# Fitting a helical minibinder to a winged helix domain

A tryptophan sits on one helix of our target, a winged helix-turn-helix domain-containing protein from Enterococcus. Its broad ring shares the binding site with a tyrosine, several serines and a glycine-rich loop. Facing them is a minibinder of 82 residues.

Target sequence: MEQQPLDFVMTLRIKRKEVFFGPGVVTVMELIDKTGSLSGAAKEMGMSYNKAWRILQKAEAEWGRPLIESNVGGASGGGSRLTPAGRSLLEAYKDFHEMAKQDLAKRFTESFHELLVEVEAEEKYS

Starting binder: SKERFFAYLDALSALVAKYAGSLSDEAKEQFGALLEEMNSIINAEEYDESAAGKVIDRFAHLSKENGPAMLADFLAIMEEHD

Predicted structure:
């Protein structure tokens, strides 16, 4: 059985003075969309409520706007949802991540070309 | 879980009582409604985990609106019972 193709992963995080937005914050925000609450998001991640709260608090403080809102609609009994600013930031991050990954994929192939040729040749004679 | 949510109800009731002297009449009414909703969740025929999570979030929000001390105490309760 042949080895899996060589590939890369990247971790992309956004900062002002401090890092405040990246894969962890994205996951919390997406799970709030799915579950309707920070409590539900924390549970799905296997994370304490307070840790999830602090992740969002730091992101909101560094960004300068609320990313999550609660009880904005009144009597519906809703928990939490993304603010328009939060959804815009999330979408901008996802677009940036995808574009960066595509650019790096080209660079990865260029940088590892000779090594990949050598690995494939050795598998033939194994 | 239902057991952890029941513990939250006891602790959060005590939290509201601790701040009762400084809460506005409107805030007291809002916290009272939240505590009633928590009791309804506990007494329902089937435990609704989603509703439980949402009421916790609303408690956090209302605590934050009523000052940093109340929010800090709310978060301490969550930490203690987590």

Every structure here is predicted, and every verdict on binding is computed from those structures, not measured.

The tryptophan is the target's W53 and the tyrosine is its Y49. The binder meets the site mainly through its third and fourth helices. A script makes each new design by introducing substitutions into the reference, the best design so far, which at first is the starting binder.

## The polar contacts of helices 3 and 4

The first design is K54R+E79M. The binder's K54, on helix 3, rests against the target's G36 and G79, while its E79, on helix 4, forms a hydrogen bond with the target's N50. Predicted affinity is lower, and the binder has no reliably modelled position. Arginine's bulkier tip or methionine's nonpolar chain could be responsible, but their effects cannot be separated.

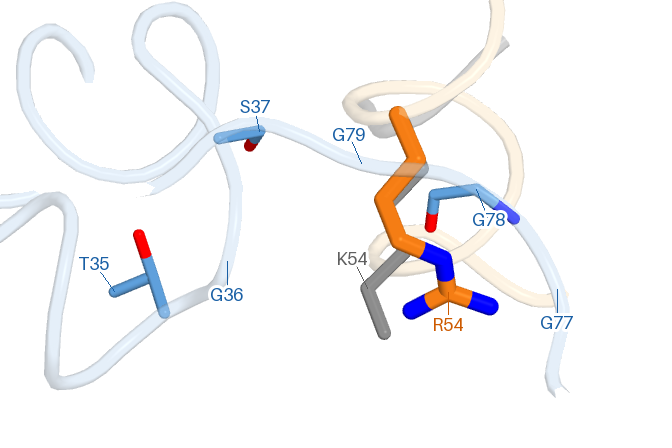
K54R beside the target's G36, S37, G78 and G79, with the old side chain in gray, the new one in orange and target residues in blue. Dashes in these pictures mark polar contacts in a single prediction; the description keeps to bonds found in a majority of the models.

D57G+H61N changes the middle of helix 3. The binder's D57 lies against the target's S37 and L38 and hydrogen-bonds to S80 and the backbone of L38 and S39. Its neighbor H61 touches the target's S70. This pair is computed to be strongly unfavorable, and the docking becomes uncertain. Backbone NH groups at the start of a helix are natural partners for aspartate, so glycine plausibly removes an anchor, though H61N may contribute.

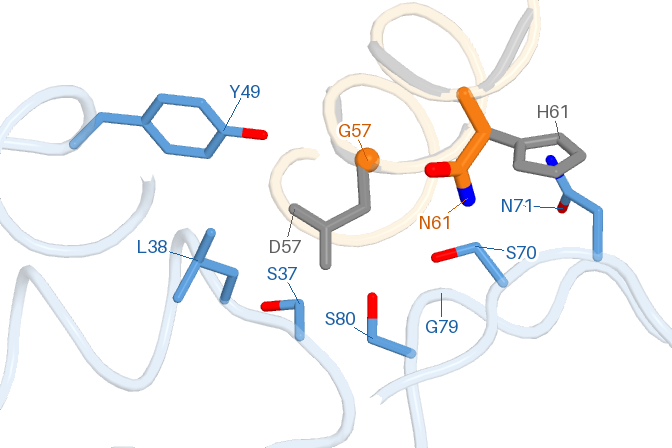
D57G+H61N laid onto the reference pose, near the target's S37, L38, S70 and S80.

In R58K+E79R, the binder exchanges an arginine lying against the target's N71 and G78, along with the glutamate bonded to N50. Predicted affinity is about the same, so the reference stays. K58 rests on the target's V72 and G78, R79 only grazes N50, and the binder's I56 gains contact with the target's S39. The hydrogen bond from position 79 appears dispensable, at least in this combination.

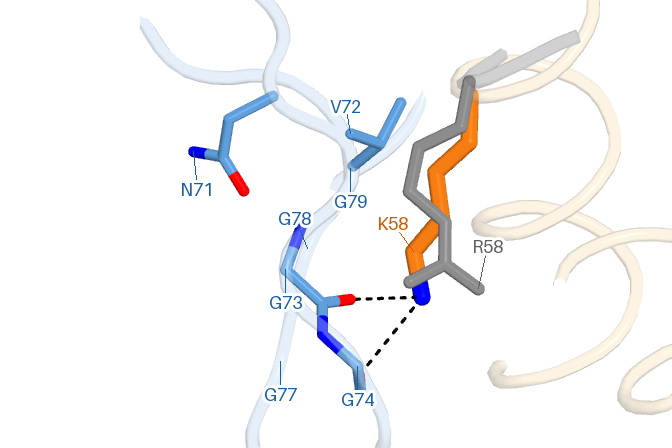
R58K next to the target's N71, V72 and G78.

F74Y+E79K lies wholly on helix 4, where F74 leans on the target's Y49 and E79 reaches its N50. By the score it is far inferior, with no dependable model of the complex. Since a positive charge at 79 is tolerated in the previous design, suspicion falls on the tyrosine, whose hydroxyl may lack room or a partner.

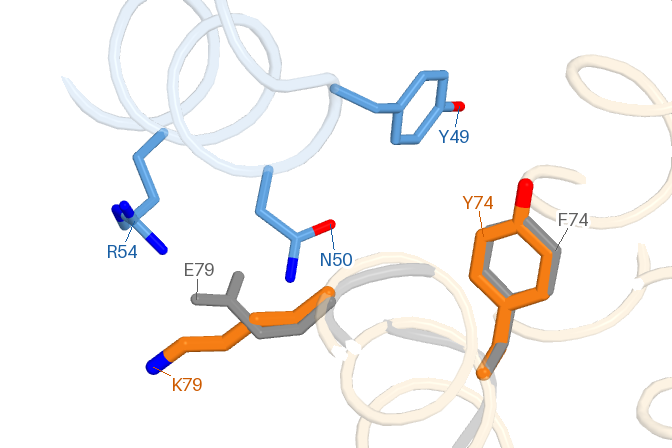
F74Y+E79K overlaid on the reference pose, with the target's Y49, N50 and R54.

Next comes D57F+D82L. The binder's D57 bonds to the target's backbone at L38 and S39, and its last residue, D82, touches the target's S48 and bonds to the backbone of Y49. Predicted affinity is much lower, and no clear binding mode emerges. Neither hydrophobic side chain can accept a hydrogen bond as aspartate does, which may explain the loss.

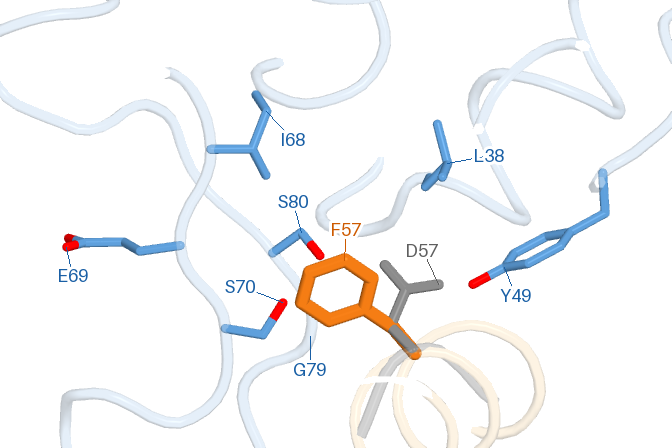
D57F placed on the reference pose, among the target's L38, Y49, S70 and S80.

## Around the target's Y49 and W53

G53A+A60I enlarges two small residues on helix 3. G53 just brushes the target's S37 and S39, and A60 sits against its W53. The combination is computed to be highly unfavorable and leaves the binder's placement unresolved. One possibility is that branched isoleucine needs more space than the tryptophan leaves.

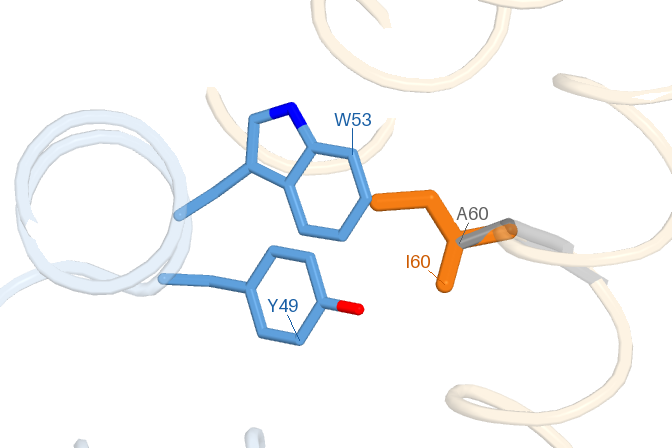
A60I facing the target's Y49 and W53.

I56A+D57A shortens adjacent binder residues: I56, which touches the target's Y49, and D57, with its bonds to L38, S39 and S80. The design is inferior by the score, and its contacts cannot be read reliably. Alanine offers less hydrophobic surface than isoleucine and none of aspartate's side-chain bonding, so either loss could matter.

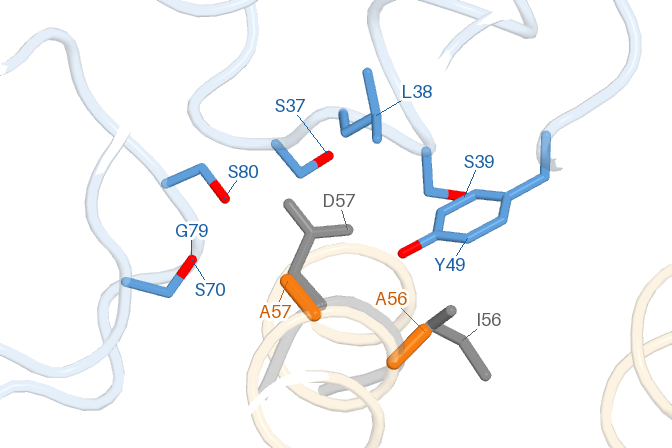
I56A+D57A on the reference pose, beside the target's L38, S39, Y49 and S80.

H61F+L75V involves both helices. The binder's H61 touches the target's S70, while L75 lies against the target's N50 and W53 and makes a backbone hydrogen bond to N50. Predicted affinity comes out far lower, without a settled pose. Valine is shorter than leucine and less suited to a helix, so it may cover W53 poorly, but this pair alone cannot assign the blame.

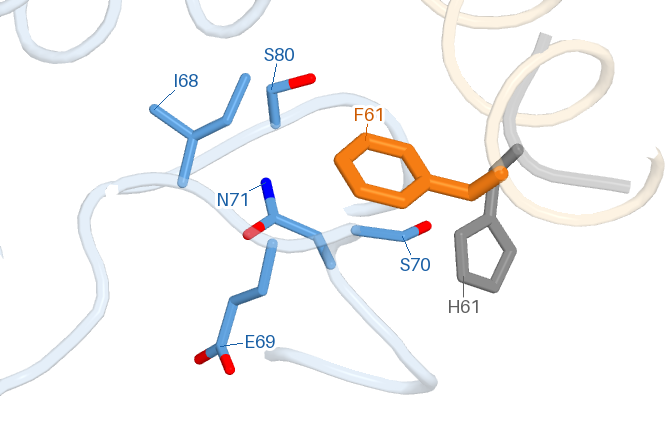
H61F alongside the target's I68, E69 and S70.

With I56P+D57T, the binder again changes its contact with the target's Y49 and the aspartate facing L38 and S39. The result is far inferior by the score, and the modelled docking is unreliable. Proline probably distorts helix 3, while threonine lacks aspartate's charge and reach.

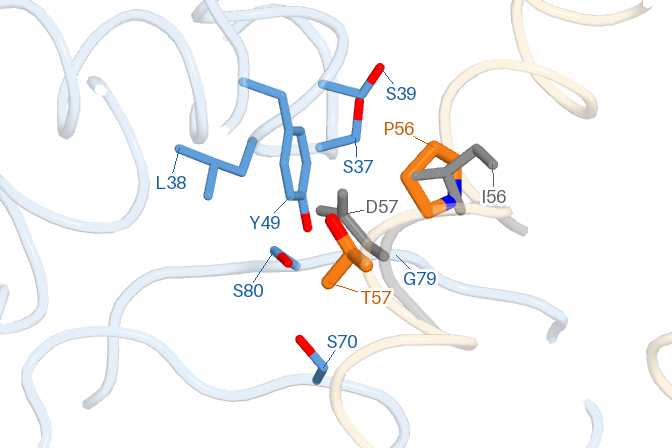
I56P+D57T superimposed on the reference pose, with the target's L38, S39, Y49 and S80.

## The target's loops and nearby strands

R58Y+E79I replaces the binder's arginine beside the target's N71 and G78, and its glutamate bonded to N50. It is computed to be very unfavorable, with no trustworthy pose. A rigid ring may suit the glycine-rich loop less well than flexible, positive arginine or lysine, although isoleucine could carry its own cost.

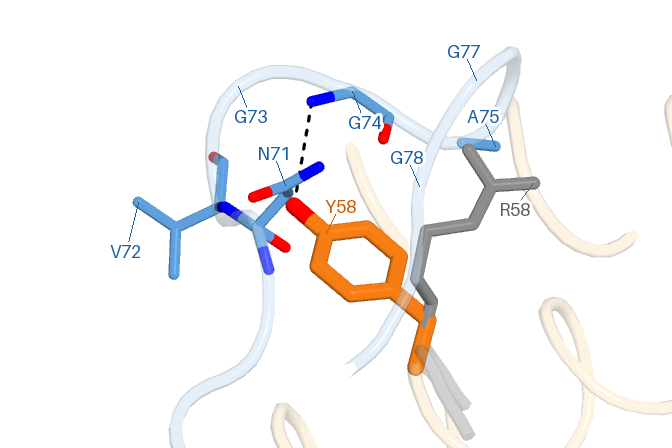
R58Y by the target's loop residues N71, V72, G73 and G78.

D57H+F74Y alters the aspartate that bonds to the target's L38, S39 and S80, and the phenylalanine against its Y49. Predicted affinity is much lower, and the complex is poorly defined. Histidine is probably a poor stand-in for a compact carboxylate. F74Y also recurs in a large loss, though it is never tested alone.

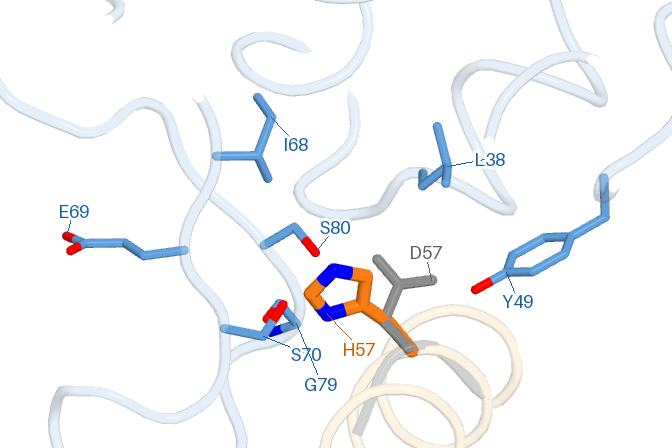
D57H set on the reference pose, near the target's L38, Y49, S70 and S80.

G53H+K54H puts histidines side by side on helix 3, where G53 skims the target's S37 and S39 and K54 rests on its G36 and G79. By the score the design is level with the reference, and it is not carried forward.

The contacts nevertheless change considerably. The binder's H53 hydrogen-bonds to the target's S39 and touches G40 and K43. H54 bonds to the target's backbone at T35, G77 and G78, and lies against G36 and S37. Elsewhere, the binder's I56 meets the target's S39, and its H61 reaches E69 and bonds to S80, while its E49 and R58 lose their packing against K43 and N71, respectively. Gains and losses may cancel, especially as new hydrogen bonds often just replace bonds to water.

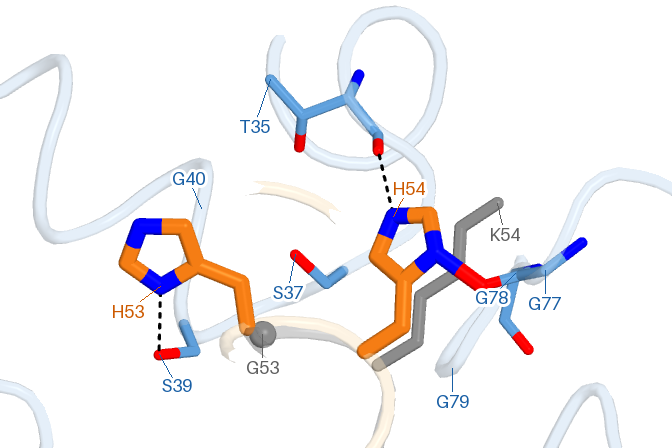
G53H+K54H with the target's T35, S39, G77 and G78.

In S50L+D57Y, the binder swaps a serine that scarcely reaches the target's T35, together with the aspartate at L38 and S39. The substitutions are computed to be strongly unfavorable, and no convincing pose results. Tyrosine probably cannot fit the small polar niche that aspartate occupies, while the leucine's role is unknown.

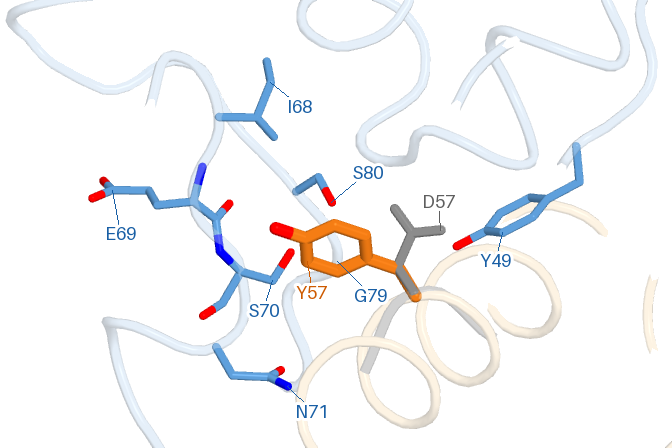
D57Y laid over the reference pose, among the target's Y49, S70, G79 and S80.

A20S+H61F pairs a helix 1 alanine that has no lasting target contact with the histidine touching the target's S70. Predicted affinity is much higher, and this design becomes the reference.

S20 stays clear of the target, but F61 keeps the S70 contact and extends across W53, I68 and E69. The binder's D57 gains a hydrogen bond to the target's Y49, its A60 now touches that same ring, and its R58 bonds to the backbone of G78. Phenylalanine plausibly fills a hydrophobic patch between the tryptophan and the strand better than polar histidine does, although a contribution from A20S cannot be excluded. This also points to L75V as the likelier liability in H61F+L75V.

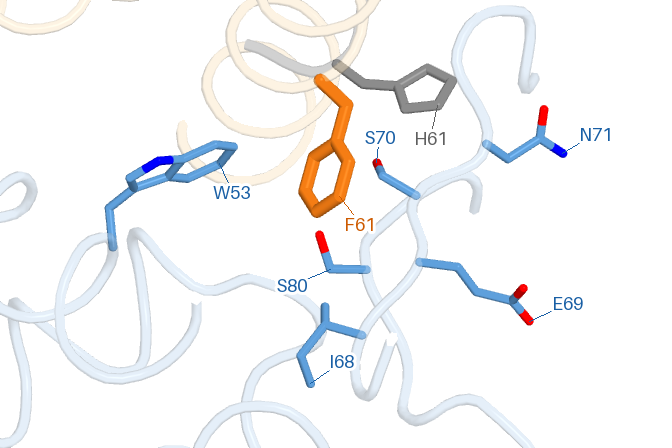
H61F with the target's W53, I68, E69 and S70.

## Helix 3 and the scaffold behind it

Built on the new reference, D57I+A60L changes the aspartate bonded to the target's L38, S39, Y49 and S80, and the alanine against its Y49 and W53. The design is far inferior by the score and cannot be placed with confidence. Isoleucine cannot supply those hydrogen bonds, and leucine may crowd the aromatic rings.

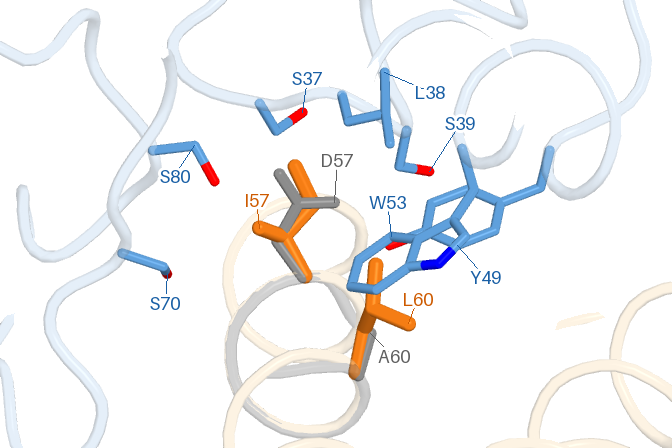
D57I+A60L mapped onto the reference pose, by the target's L38, S39, Y49 and W53.

E49S+R58M removes two charges from helix 3. The binder's E49 forms a salt bridge with the target's K43, while R58 lies along N71 and V72 and bonds to the backbone of G78. Predicted affinity is far lower, with an uncertain pose. Serine cannot form the salt bridge and methionine's side chain cannot donate the hydrogen bond, so either could account for it.

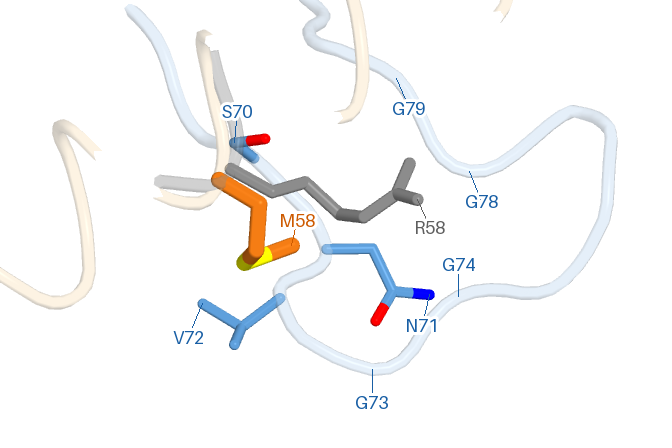
R58M shown on the reference pose, beside the target's N71, V72 and G78.

F6A+Y47F changes a phenylalanine on the binder's helix 1 and a tyrosine in one of its loops, neither in steady contact with the target. The pair is computed to be favorable and is carried forward as the reference. The new residues make no steady target contact either, so the interface does not explain the gain. An effect on the binder's own fold is possible.

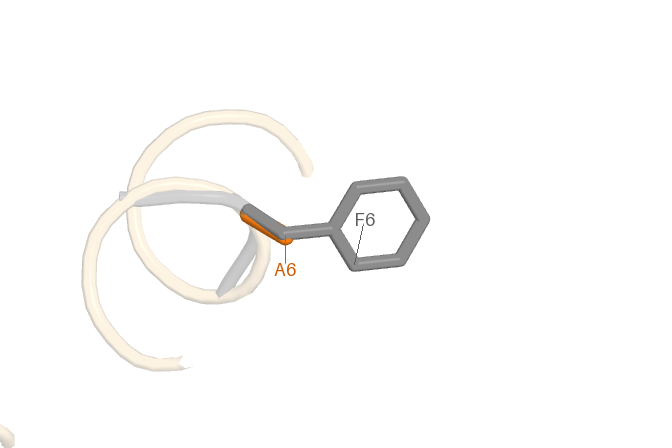
F6A on the binder, with no target residue near enough to be drawn.

A60E+F61Y changes the alanine against the target's Y49 and W53, and the phenylalanine spanning its W53, I68, E69 and S70. By the score this design is greatly inferior, and its binding mode is unclear. Both substitutions bring polar groups into a largely hydrophobic contact, where burying a charge or a hydroxyl is likely to be costly.

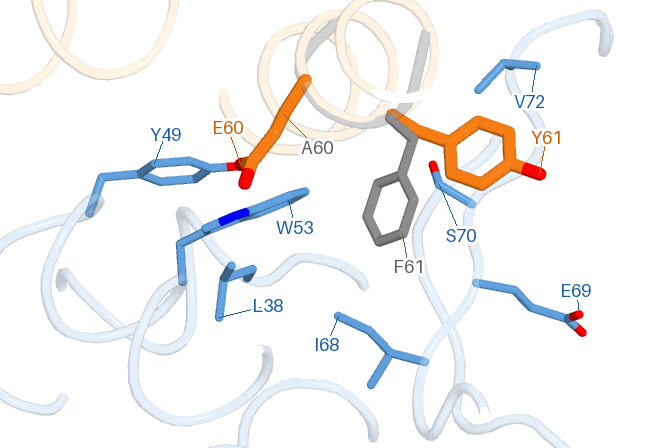
A60E+F61Y overlaid on the reference pose, with the target's Y49, W53, I68 and S70.

## The whole interface

The best design overall is F6A+A20S+Y47F+H61F, with a predicted affinity much higher than the starting binder's. Its interface is confidently modelled. It also shows the binder's L62 against the target's V72, and the binder's K64 lying on W53 while forming a salt bridge with the target's E60.

Final binder: SKERFAAYLDALSALVAKYSGSLSDEAKEQFGALLEEMNSIINAEEFDESAAGKVIDRFAFLSKENGPAMLADFLAIMEEHD

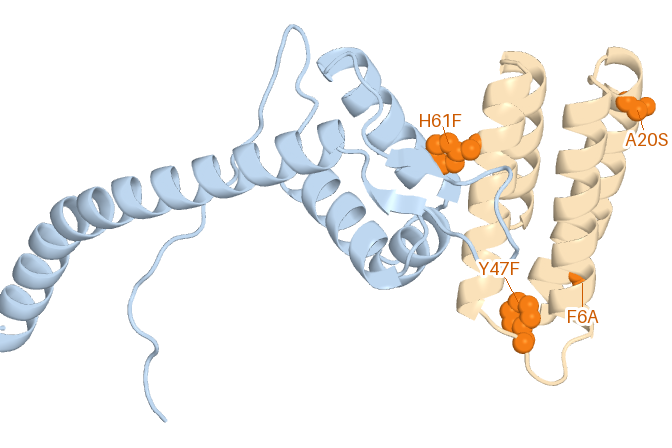
The final complex, with the target in pale blue, the binder in pale orange and side chains that differ from the start as orange spheres.

The predictions favor a binder with a polar anchor beside a closely fitted hydrophobic patch. The anchor appears to be aspartate at binder position 57, bonded to the target's Y49, S80 and backbone at L38 and S39. Every design that replaces it has lower predicted affinity, though each carries a second substitution. Around the target's W53 and Y49, the favored binder has phenylalanine at 61 and a small alanine at 60, supported by the nonpolar I56, L71, F74, L75 and M78.

At the edges, the predictions favor a long, positive side chain at binder position 58 for the glycine-rich loop, and retain the acidic E49 and D82. Positions 53, 54 and 79 accept some polar replacements without a computed gain. Judging from these paired substitutions, the changes to avoid are replacing D57, adding bulk or charge at 60, adding a hydroxyl to the rings at 61 or 74, shortening L75 and putting proline into helix 3.